# An antibody Fv against a Nostocales carrier domain

The most distinctive residue of the site was a serine at the start of a helix, directly after an aspartate. The target was a carrier domain-containing protein from Nostocales, and the binder was an antibody Fv. All structures and outcomes reported here were computed rather than measured, and real binding may differ.

Target sequence: MPNRQEILEILGEAMEINSADITEETALKNLGDAWDSVAILSVISIIDSYAQKSIPVNAIVESKTIKDLIDLVYKNDNQVISYQ

Starting design: VH: EVQLVESGGGLVQPGGSLRLSCAASGFVEYVLMDNWVRQAPGKGLEWVGEIQNPPYNDTTHYAESVKGRFTISRDDSKNSLYLQMNSLKTEDTAVYYCARRYLERPDPDSPVQVHMPWGQGTTVTVSS VL: DIVMTQTPLSLSVTPGQPASISCKSSQSVTNKFGLTFFNWVLQKPGQSPQRLIYEASKRDSGVPDRFSGSGSGTDFTLKISRVEAEDVGVYYCMQYYKRWTFGQGTKLEIK

Modelled complex:
């Protein structure tokens, strides 16, 4: 299981951006064309590869920061994901 | 299943305008993006442009051949996609298709599936 | 733009015989994680295009198992193990890694 910095670097690769240019606090909307339909599909694949359970599509799509995406990888069965 | 129905095609003179509509029906979990694709008589498929579903923005992109003349928009309340075509040229003569990409998980433990239904097409003829 | 080049552009096949269509992209449409942004699309006579194969090798719902796709990166192949009359139409490869681009199409006819 990669650590949080390693997941951040993998997400940067999926969005085809330099991981040195992002932090966990980076807002996805500020990435412009890097956060597009291809990136979302790649990120879904990454989260499904490392998360213990399949994460709802809406949780991934409604993420606002890199931290939100990383948090989804480390969620487990004893936490409830809500987006209401 | 999702069905797409295009309308608004017709005969128009060069320099004219038309607005195409694409009405979607059926339940979808998440619409990723919508596309317009055209096919000139006897020719292959040509991408026209896209509109992305925006958590924050309705980002659009266009093929160079239509940039500045065509505008894609979406009305979520009507589950509809539009293509506004201005300054039409004879080379814009084609059948215009809408195609939707949407995401779903069939069940909580299944991989995300990406779907791409196409509409039946609407014909635009630009002729003097 | 990523250029998609199909061969052959026309194919005449005796029913029951195999067919093969090749598509090359000008740059890779497979990302570092092995996800391939490549489809085969079939347009039957008088119909709209329909996705046949997605992610290079996965058959769409209702597509017979005589159709198979393969390839990654820049080189892709669609095979029909035993062509039937209903398979006539124009086959397009397409990529959606960077915008959408299509191959020129391959017209499949029955001999």

Residues were numbered sequentially along each chain, and those of the binder are marked heavy or light. In the starting model, both chains met the helix beginning at that serine, target S37, with salt bridges to target E16 and D48 on either side. Each variant was built on the current lead, initially the starting design, and compared with it.

## The polar rim around target D48, S37 and E16

Introducing heavy R105K into CDR-H3 left predicted affinity about unchanged. The arginine had formed a salt bridge with target D48, rested against target S54 and hydrogen-bonded to the backbone of target I55. Lysine made only a hydrogen bond to target S54, and heavy E29 lost contact with target V57. The salt bridge thus appeared dispensable, although the edit was not retained.

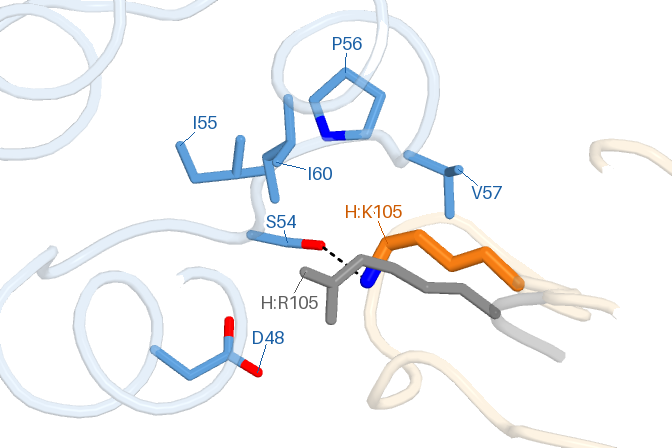
Heavy R105K near target D48, S54 and I55, with the old side chain gray, the new one orange and target residues blue. Only one of the repeated predictions is pictured each time, with dashes for its possible hydrogen bonds; a bond that most other predictions lack is treated as absent in the text.

The heavy Q52L variant performed on par with the current lead in the predictions. This CDR-H2 glutamine had only grazed target D36 and S37, and leucine grazed the serine alone, so there was probably little to lose.

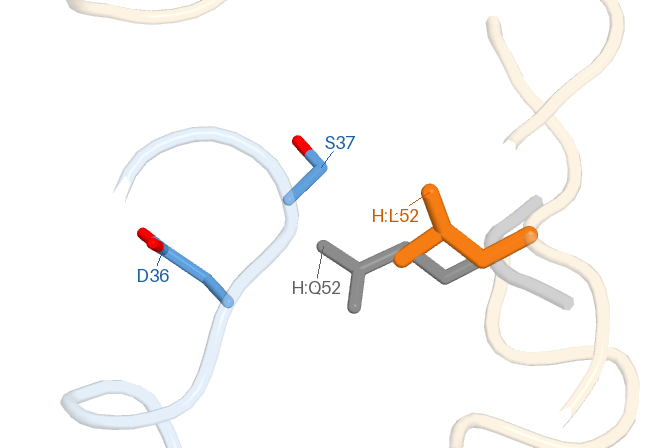
Heavy Q52L beside target D36 and S37.

The heavy P108E variant looked like neither a better nor a worse binder when modelled. The CDR-H3 proline had made a backbone hydrogen bond to target S54, whereas glutamate scarcely reached that residue, suggesting that the bond contributed little.

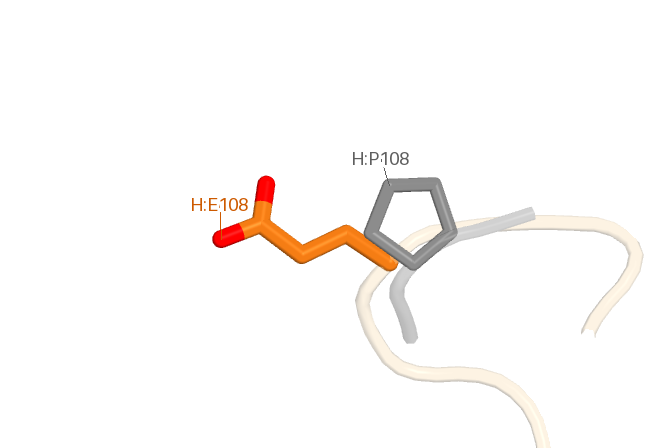
Close-up of heavy P108E, with no target residue near enough to be drawn.

Checked in silico, heavy R105Y was a downgrade. Tyrosine lay against target P56 and gave up the arginine's contacts with target D48, S54 and I55. Heavy H61 gained a hydrogen bond to target D33, while heavy E29 again left target V57. Since lysine had lost the salt bridge without penalty, the position seemed to prefer a flexible, positive side chain to a neutral ring.

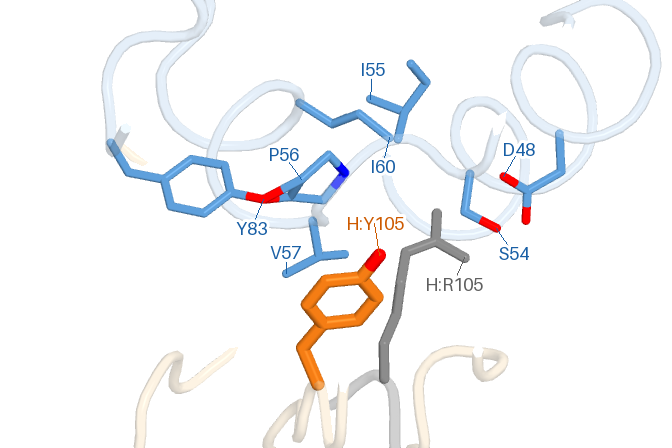
Heavy R105Y among target D48, S54, I55 and P56.

With light Y97V, predicted binding held steady. The CDR-L3 tyrosine had hydrogen-bonded to target E16 and leaned on target V38, and valine merely brushed the latter. The neighbouring salt bridge from light K98 to target E16 may have sufficed to hold this edge.

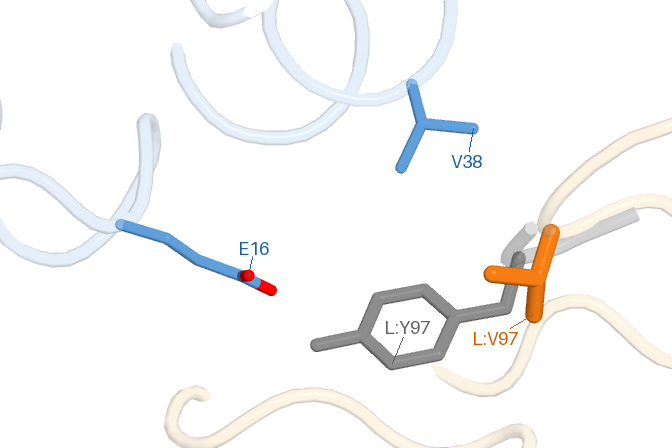
Light Y97V beside target E16 and V38.

The heavy P106E edit kept computed affinity about the same. Neither residue made a lasting target contact from this CDR-H3 position, which probably explained the tolerance. The starting design remained the current lead.

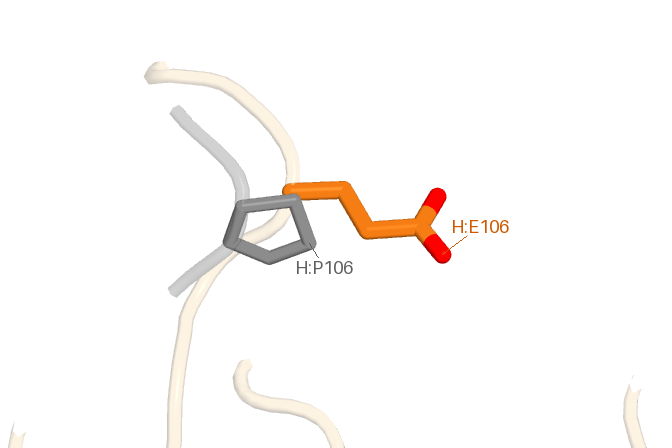
Close-up of heavy P106E, with no target residue within drawing range.

## The target W35 loop and the adjoining helical face

Introducing heavy Y56A into CDR-H2 increased predicted affinity, and this variant became the current lead. Tyrosine had found no stable contact, while alanine lightly touched target W35. So faint a contact hardly explained the gain, but removing an unused ring may have let the two loops approach more easily.

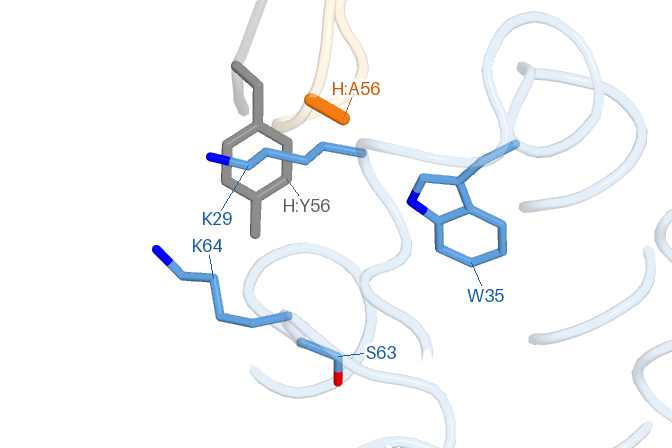
Heavy Y56A near target K29, W35, S63 and K64.

The light F37L variant was predicted to perform worse than the current lead. The CDR-L1 phenylalanine had spanned target V38 and L41, which lie a helical turn apart. Leucine reached only the valine, and light Y97 also lost its contact there. The broad ring probably filled this hydrophobic space better than a smaller, branched side chain.

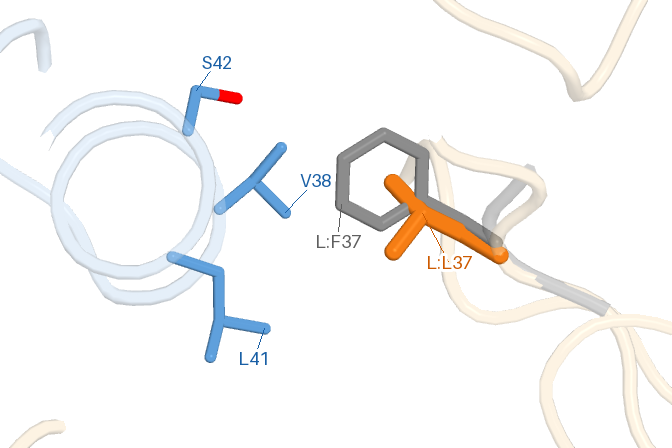
Light F37L against target V38, L41 and S42.

The variant combining heavy Y30F and light F37V looked like a worse binder when modelled. In CDR-H1, tyrosine had contacted target V57 and V61, and phenylalanine kept only the latter. Light V37, like the leucine before it, retained target V38 but lost target L41. That resemblance pointed to the light-chain edit, although the two effects could not be separated.

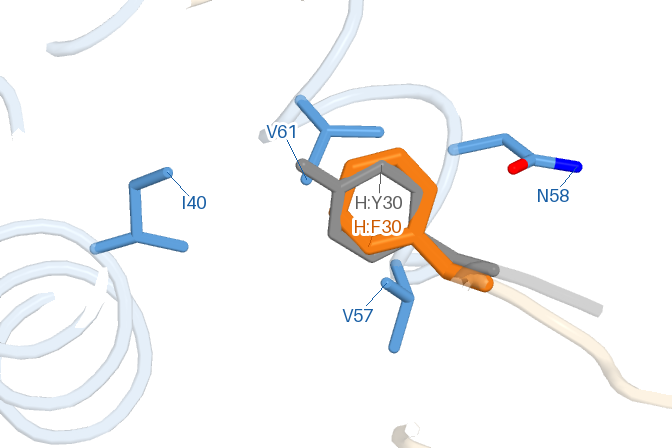
Heavy Y30F near target I40, V57 and V61.

Evaluated together in silico, heavy Q52S and heavy V112W were a downgrade. In the current lead, heavy Q52 hydrogen-bonded to the backbone of target S37, whereas the shorter serine made no persistent contact. In CDR-H3, tryptophan added target P56 to the valine's contacts with target I44 and V57, but heavy R105 lost its bond to the backbone of target I55. Either the shortened reach or crowding by the indole could have been responsible.

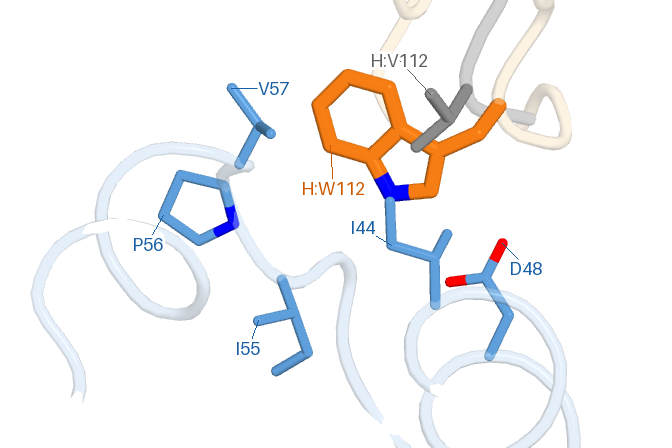
Heavy V112W among target I44, I55, P56 and V57.

With light L35W, predicted binding weakened. The CDR-L1 leucine had only skimmed target L41 and S42, while tryptophan pressed against both and against target S45. However, heavy V112 lost contact with target V57, so the bulky ring may have gained local contact at the expense of the overall fit.

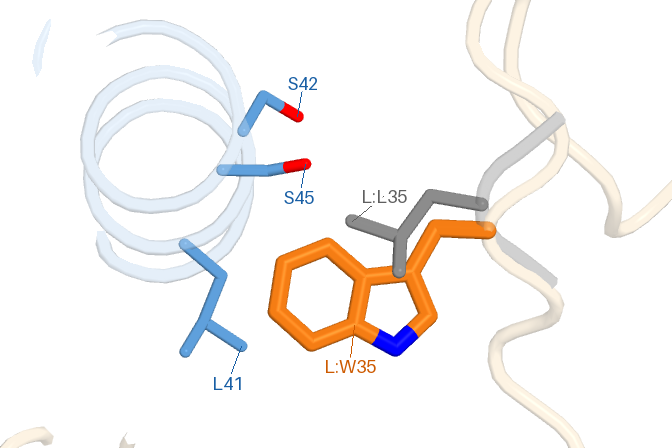
Light L35W against target L41, S42 and S45.

## CDR-H2 and the serines of the target helix

The heavy N57G edit kept computed affinity essentially unchanged and was not carried forward. Neither asparagine nor glycine engaged the target consistently from this CDR-H2 position. Heavy L103 lost contact with target L41 at no evident cost.

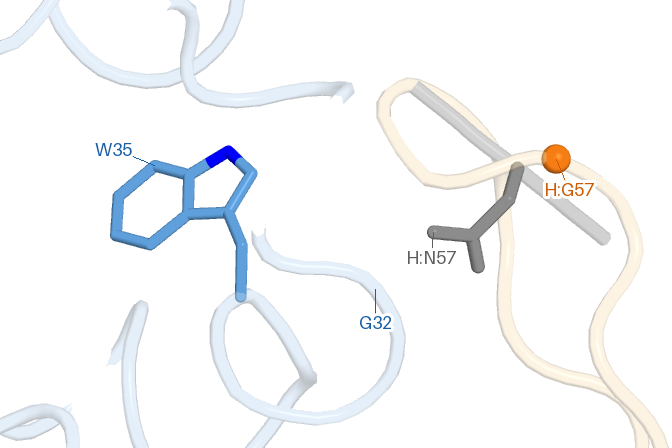
Heavy N57G near target G32 and W35.

Introducing heavy P55G increased predicted affinity, and the edit joined heavy Y56A in the current lead. Proline had rested on target V61, whereas glycine lightly touched target K29 and W35. Heavy M33 gained contact with target S37 and light L35 with target S45, while heavy Y30 left target V57 and heavy L103 left target L41. Replacing rigid proline with flexible glycine may have allowed CDR-H2, and the Fv with it, to settle differently.

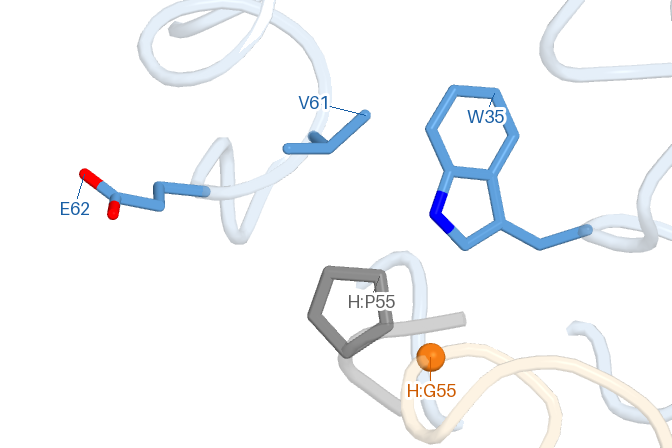
Heavy P55G near target W35, V61 and E62.

The light L35T variant performed worse than the current lead in the predictions. Leucine now lay against target S42 and S45, but the shorter, polar threonine held no contact, and light F37 lost target L41. Taken with the tryptophan result, this suggested a preference for a hydrophobic side chain of intermediate size.

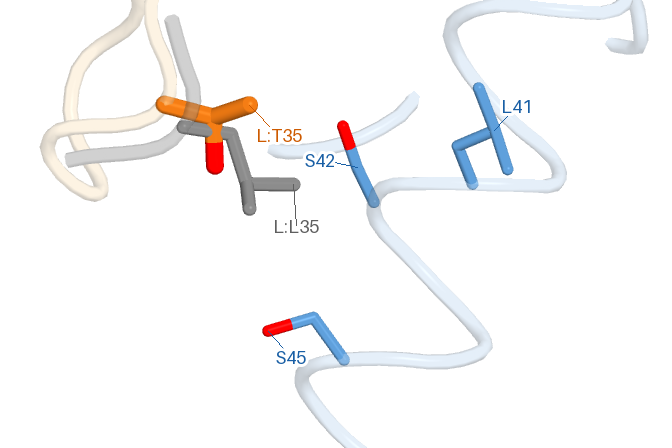
Light L35T beside target L41, S42 and S45.

The variant pairing heavy M33E with light R99G looked like a better binder when modelled and became the current lead. In CDR-H1, methionine had simply rested against target S37, whereas glutamate, a good acceptor, hydrogen-bonded to it. Neither residue at light position 99, in CDR-L3, made a stable target contact. Heavy V114 gained target L41 as light F37 lost it, and heavy V112 left target V57. The new bond was a plausible cause, but neither edit was tested alone.

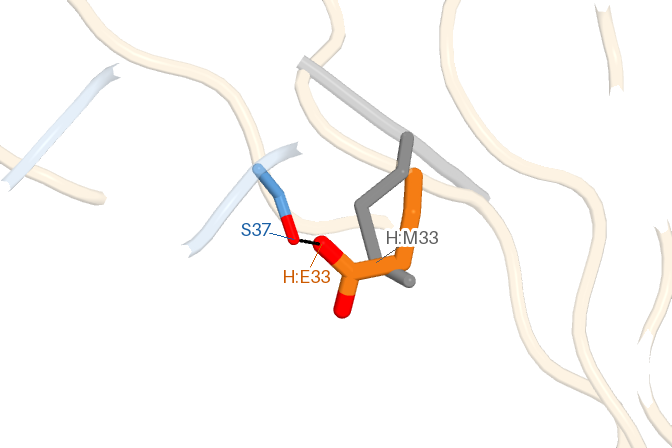
Heavy M33E beside target S37.

## The interface as a whole

The best design carried heavy M33E, heavy P55G, heavy Y56A and light R99G. It was predicted to bind far better than the starting design, and its interface was modelled with confidence.

Final design: VH: EVQLVESGGGLVQPGGSLRLSCAASGFVEYVLEDNWVRQAPGKGLEWVGEIQNPGANDTTHYAESVKGRFTISRDDSKNSLYLQMNSLKTEDTAVYYCARRYLERPDPDSPVQVHMPWGQGTTVTVSS VL: DIVMTQTPLSLSVTPGQPASISCKSSQSVTNKFGLTFFNWVLQKPGQSPQRLIYEASKRDSGVPDRFSGSGSGTDFTLKISRVEAEDVGVYYCMQYYKGWTFGQGTKLEIK

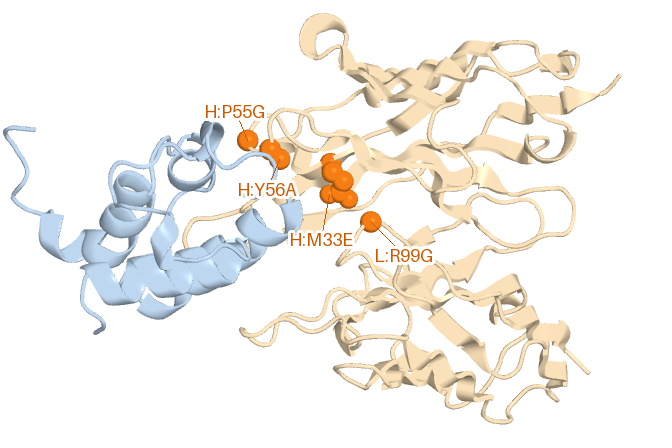
The final complex, with the target pale blue, the binder pale orange and side chains that differ from the start as orange spheres.

The predictions favored polar partners for target S37, supplied by heavy E33 and Q52, and small residues at heavy positions 55 and 56. In the final model, heavy A56 made a backbone-to-backbone hydrogen bond with target W35, heavy N57 bonded to the backbone of target K29 and G32, and heavy H61 bonded to target D33. The neutral edits at heavy positions 52 and 57 preceded their hydrogen bonds, so that tolerance may not carry over.

The hydrophobic face, including target V38, L41, I44, V57 and V61, was covered by heavy Y30, L32, L103, V112 and V114 and by light F37. Light F33, never varied, lay against target I10, E13, A14 and I46. At the rim, heavy R105 and light K98 offered positive charges to target D48 and E16, respectively.

Among the residues compared, the predictions favored phenylalanine at light position 37, leucine at light position 35, and arginine or lysine over tyrosine at heavy position 105. They argued against shrinking either light-chain residue and against adding bulk for its own sake, since both tryptophan-bearing variants touched more of the target locally yet were expected to bind less well.